A minibinder for an Escherichia coli HNH endonuclease motif protein

The starting design is a helical minibinder of 75 residues that rests mainly on its first and fourth helices against the target, an HNH endonuclease signature motif containing protein from Escherichia coli. All structures and binding effects here come from a computer model, not from measurement.

Target sequence: MKKRIREAFEYQNGQLIWKYRPASHFKSPHAWKSTNSRMAGKPAGKVKADGYVTICLDGKNQYVHRLVWEYHFGDIPAGMEIDHINHNRADNRIENLRLVTRAENAKNLAQRSPTKRNGGQLERIKKALAGTNHR

Starting binder: MRRLSPEERSLFGQGFLEFYREYREQGGKKSPEEIFASLGFDDEEQEIFSRVLEQVSPGDSVEAALLVLLAILDQ

Predicted complex (target, then binder):
Amino acid sequence: MKKRIREAFEYQNGQLIWKYRPASHFKSPHAWKSTNSRMAGKPAGKVKADGYVTICLDGKNQYVHRLVWEYHFGDIPAGMEIDHINHNRADNRIENLRLVTRAENAKNLAQRSPTKRNGGQLERIKKALAGTNHR
Amino acid sequence: MRRLSPEERSLFGQGFLEFYREYREQGGKKSPEEIFASLGFDDEEQEIFSRVLEQVSPGDSVEAALLVLLAILDQ
């Protein structure tokens, strides 16, 4: 959820930085103060062996590239994925991220340039959602 | 502009990122209208993106442009 992500993090040039989080994120006042004292203001995330950066939020590992997208725009549509334009899985700047269909990602398509044939973005949304069946 | 669903916001955001990357690469050599025609945005996208460009220029960061876009979308 975009609200929870923005309550937990600030975005800064491809990094998520832990904020001083509200008490509602924690089970006790002690956990609230202890965690914030230790983490607030520090970069979040660890680079995994596969090159992706992950953060443990609410007991679950989550991909930073997905959190960065959700931070800016909100939910990622079903059947779609977030791809790194320059193929560097640790480069999570928003300008290096793009939304792609699973079918596009599976084809491992070569670098794509903007084309006049894209149609309007709302029309692209309709096509993407219509093509996302049984996912 | 009407409220966008969460999915529509993601796809609208994708379109803006495609537009603004081209706008920055051109460095002012092409008008926004030329870029719109080249990439095929609809009238609603063109209106909103043009409003963003009233407050930013090709030298401004992607994040600065996104803050303006999101403020407009939340109106």

Helix 1 lays S10, L11, Q14 and L17 across a largely hydrophobic surface that includes target W69, F73, L99 and I125. Alongside it, helix 4 sets L66 and L70 against target H72, F73 and I94. Each candidate is made from the best design so far, the baseline, and compared with it.

The first candidate is S10H in helix 1. The serine touches target W69 and P77 and hydrogen bonds to W69 and the D75 backbone. Histidine comes out ahead in the prediction and joins the baseline. It keeps both bonds, adds one to the target's F73 backbone, and lies against F73, P77 and L99. Its longer reach probably lets it satisfy backbone groups while covering nonpolar surface.

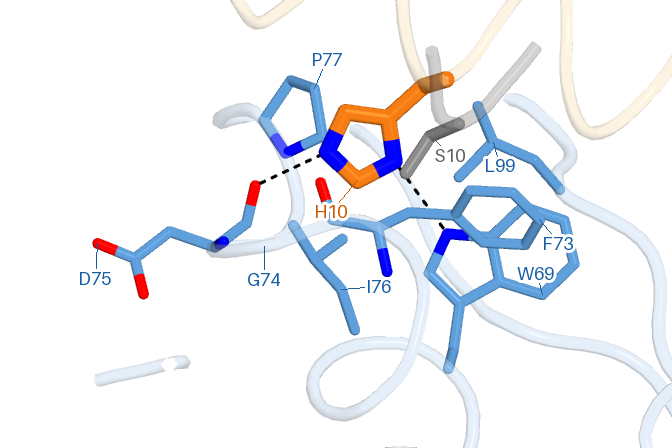
S10H among target W69, F73, D75 and P77, with the old side chain gray, the new one orange and target residues blue. Only one of the repeated predictions is pictured each time, with dashes for its possible hydrogen bonds; the discussion ignores those that don't recur across predictions.

L66A shortens a helix 4 leucine nestled against target H72, F73 and I94. The predicted effect is strongly negative, and the model cannot place the binder reliably. A methyl group is presumably too small to cover this hydrophobic patch.

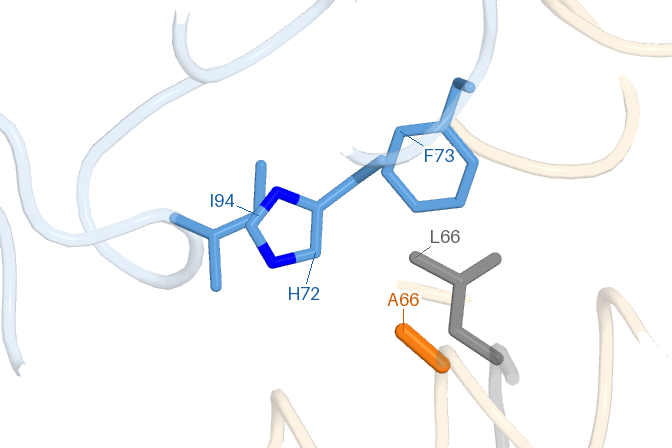
L66A beside target H72, F73 and I94.

Q14N trims a helix 1 glutamine that contacts target R98 and L99 and hydrogen bonds to the L99 backbone. It is expected to help, and is kept. Asparagine preserves the bond and trades target R98 for W69, suggesting that the shorter amide fits more snugly.

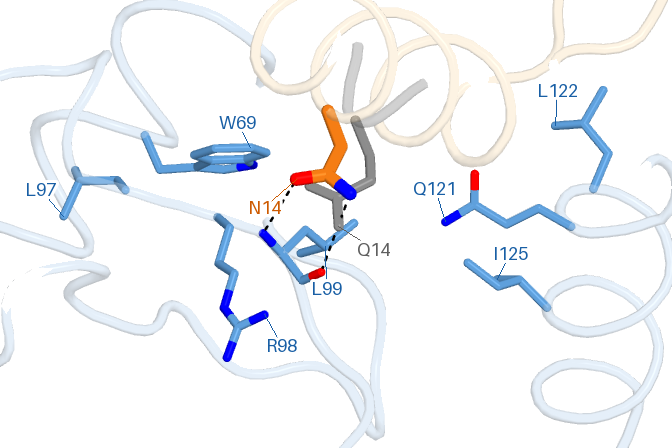
Q14N near target W69, R98 and L99.

S38E puts a charge in helix 2, where the serine has no lasting contact with the target. This candidate falls far behind in the prediction, with no dependable binding mode. The contacts do not explain why.

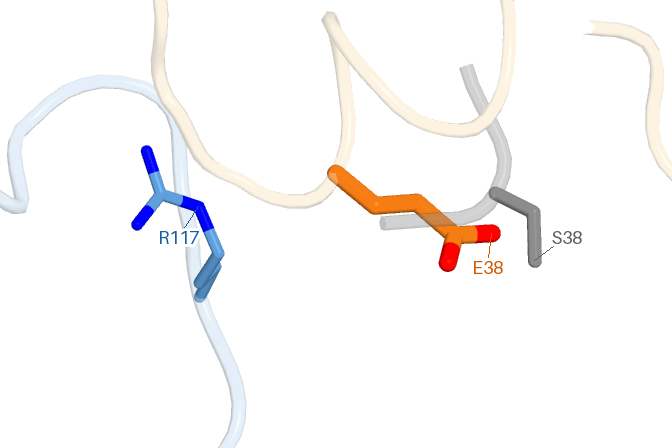
S38E on the earlier pose, near target R117.

The next candidate combines E8N, R21K and F41Y. In helix 1, E8 forms a salt bridge with target K126, while R21 touches target I85 and hydrogen bonds to the E95 backbone. The binder's loop residue F41 leans on target R117. The combination is inferior by the score. N8 and K21 hold no stable contacts, Y41 only grazes target R117, and binder E7 leaves target P77. The lost polar links may be responsible, though no replacement is isolated.

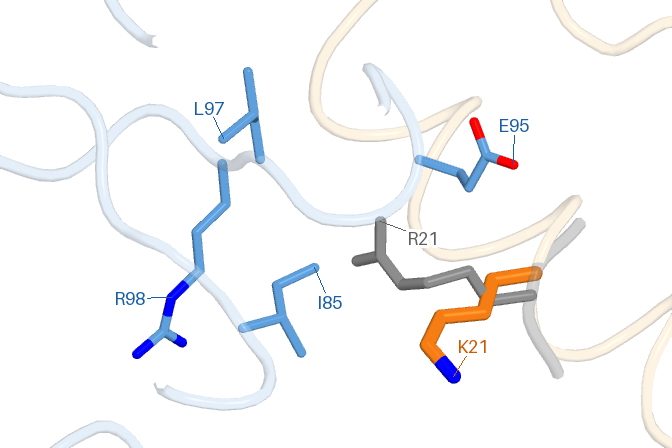
R21K with target I85, E95, L97 and R98.

E45L replaces a helix 3 glutamate that forms a salt bridge with target R117. It is expected to hurt badly, and the binder's placement becomes uncertain. Losing a negative charge near a basic stretch of the target may be the cost.

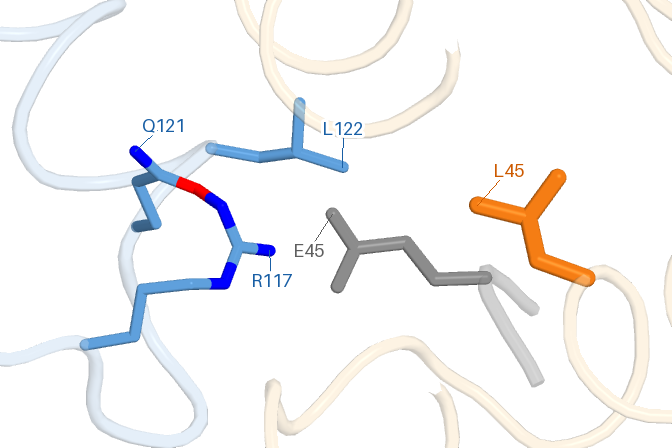
E45L on the earlier pose, with target R117, Q121 and L122.

S38E, F41Y and L69F come together. Of the old binder residues, only F41 has a regular partner, target R117. The predicted effect is positive, and all three enter the baseline. Y41 rests on target R117, E38 brushes target R117 and N118, and F69 in helix 4 makes no lasting contact, while H10 gains target I76. An acid and an aromatic ring could both suit an arginine, but credit cannot be assigned. Since S38E alone fares so poorly, context appears to matter.

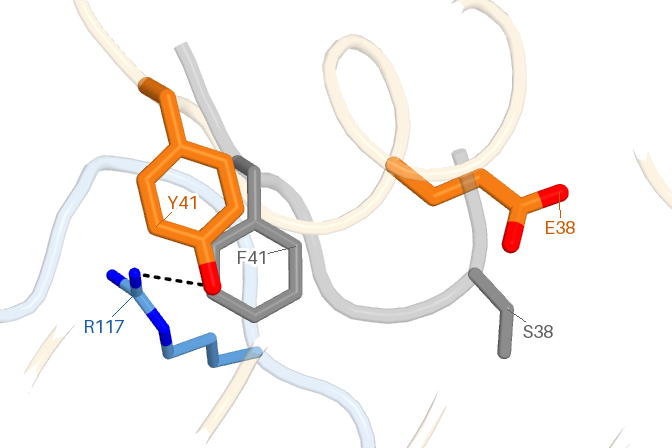
F41Y and S38E around target R117.

Another candidate carries E7R, L39V and E63R. E7 touches target P77, L39 skims the target's K116 to N118 loop, and E63 lies against target Y11 and I94. The set is far inferior by the score and yields no trustworthy complex. Turning two acids into arginines may be unfavorable against a target rich in basic residues, although the valine could contribute.

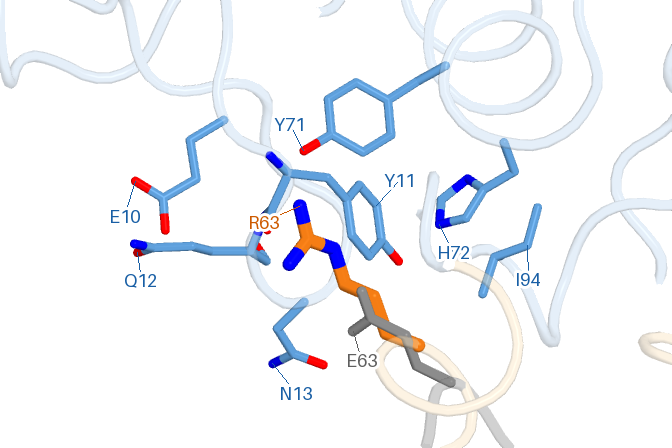
E63R on the earlier pose, near target Y11, H72 and I94.

Y41W enlarges the ring that rests on target R117. The predicted effect is large and negative, leaving the binding mode unresolved. Perhaps this loop site needs a ring shaped like that of phenylalanine or tyrosine.

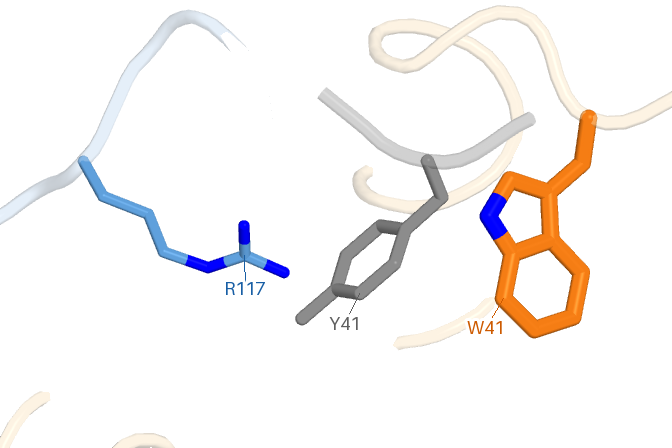
Y41W on the earlier pose, beside target R117.

F12L alters a helix 1 phenylalanine in contact with target L122. It comes out far behind in the prediction. Leucine loses that contact and the binder shifts, giving up the bond from R21 to the target's E95 backbone and the contact of L70 with target H72. The larger ring may brace the whole arrangement.

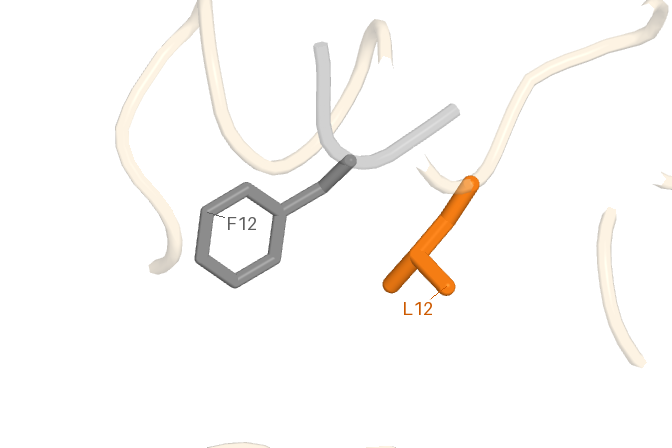
F12L, with the old binder laid onto the new pose.

E45I revisits the helix 3 glutamate, which in this baseline only grazes target L122. Isoleucine is expected to hurt greatly, and no reliable placement emerges. So faint a contact cannot explain this, though longer-range charge attraction might.

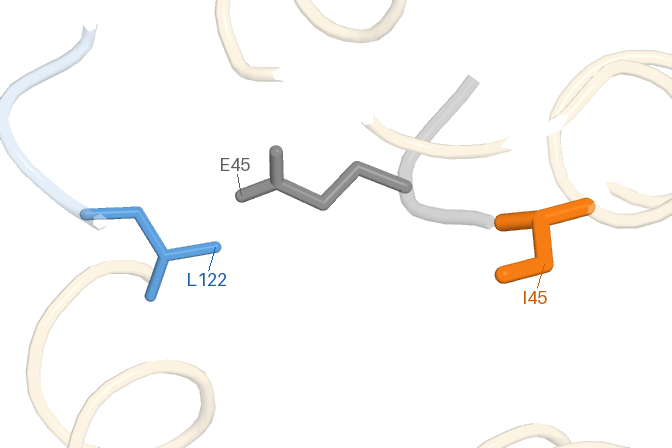
E45I on the earlier pose, near target L122.

L11V, L17M and V62N are tried as a group. L11 meets target L122 and I125, L17 sits among target W69, F73 and I94, and V62 touches target E95. The prediction puts this candidate far behind, without a convincing complex. Disturbed hydrophobic packing is a plausible cause, but the three effects cannot be separated.

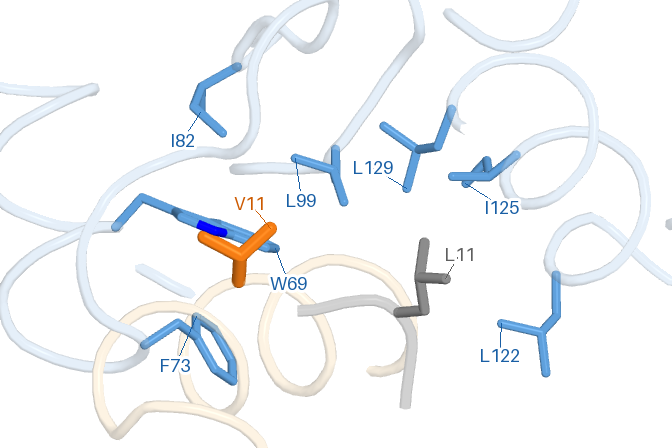
L11V on the earlier pose, with target L99, L122 and I125.

Y41I swaps the ring against target R117 for a branched aliphatic chain. It is much inferior by the score, and the binder's position is left in doubt. Together with the tryptophan result, this suggests that the arginine favors a flat face of moderate size.

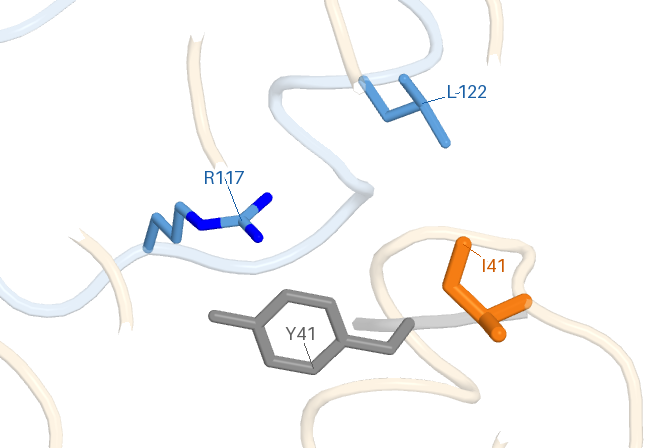
Y41I on the earlier pose, with target R117 and L122.

E45R reverses the charge of the glutamate that brushes target L122. The predicted effect is sharply negative, with no settled binding mode. All three replacements here remove the acid, which points to a role for its charge that direct contacts do not fully reveal.

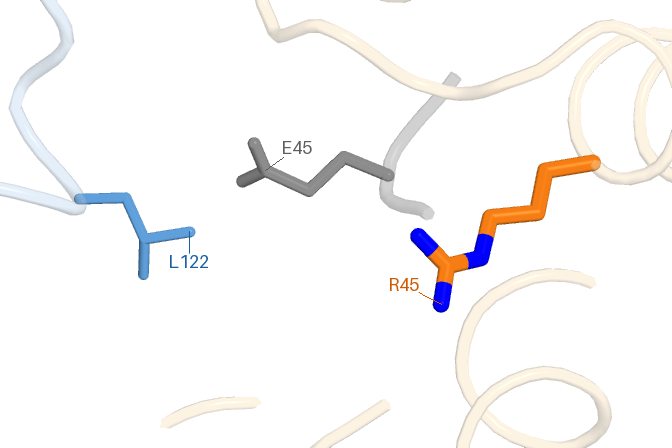
E45R on the earlier pose, beside target L122.

H10N changes the histidine that now touches target F73, I76 and P77 and hydrogen bonds to W69 and the backbone of F73, G74 and D75. The prediction is essentially unchanged, so histidine stays. Asparagine retains the bonds to target W69, F73 and D75 and the contact with P77, so these may be the interactions that matter most.

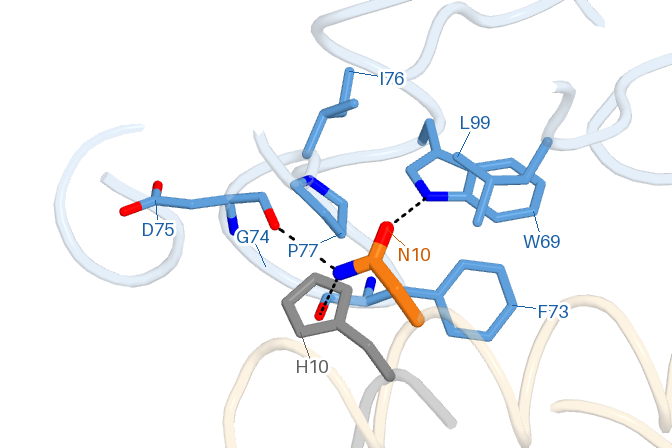
H10N among target W69, F73, D75 and P77.

K30Q neutralizes a binder loop lysine with no regular target partner. It comes out level in the prediction and is not kept. Glutamine also finds no partner, although the binder shifts and L11 loses target L122. The local contacts do not account for that movement.

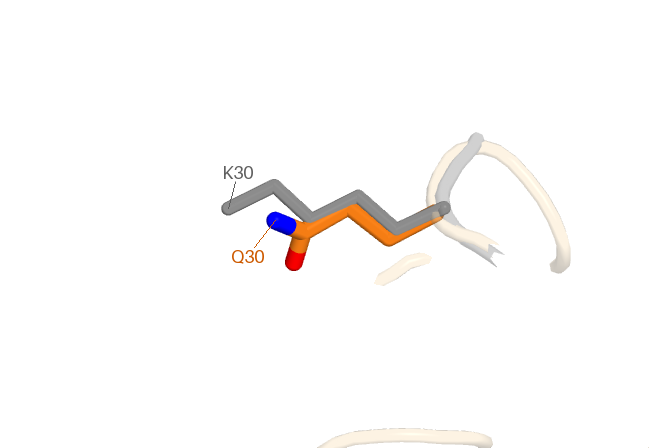
K30Q, with the old binder laid onto the new pose.

The best design carries S10H, Q14N, S38E, F41Y and L69F. It comes out far ahead of the start in the prediction, and its interface is modelled with confidence.

Final binder: MRRLSPEERHLFGNGFLEFYREYREQGGKKSPEEIFAELGYDDEEQEIFSRVLEQVSPGDSVEAALLVFLAILDQ

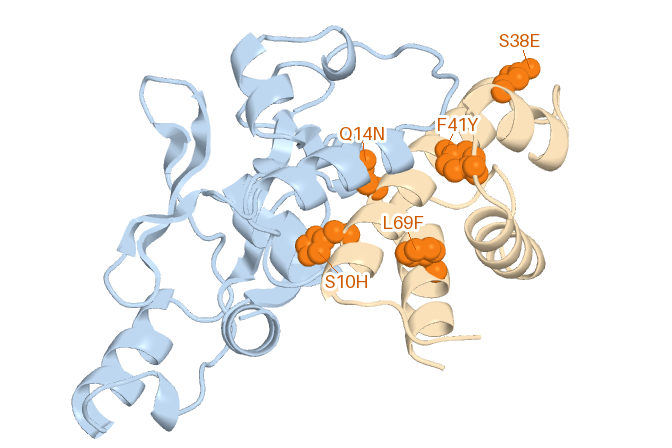
The final complex, with the target pale blue, the binder pale orange and side chains that differ from the start as orange spheres.

The predictions favor a binder that covers the target's hydrophobic surface while hydrogen bonding to nearby backbone. Binder position 10 suits histidine or asparagine, reaching target W69 and the F73 and D75 backbone, and position 14 prefers asparagine to glutamine against target L99. Bulky nonpolar side chains are favored at binder 66, on target H72, F73 and I94, and at binder 12, where phenylalanine meets target L122. Binder L11, L17, R21 and E63 also line the interface, though they are changed only in groups, and L70 is untested.

Near target R117, the predictions favor tyrosine or phenylalanine at binder 41 and retaining glutamate at 45, while E38 is supported only in company with Y41 and F69. They disfavor shrinking binder 12 or 66, putting tryptophan or isoleucine at 41, and replacing the acid at 45 with a nonpolar or basic side chain.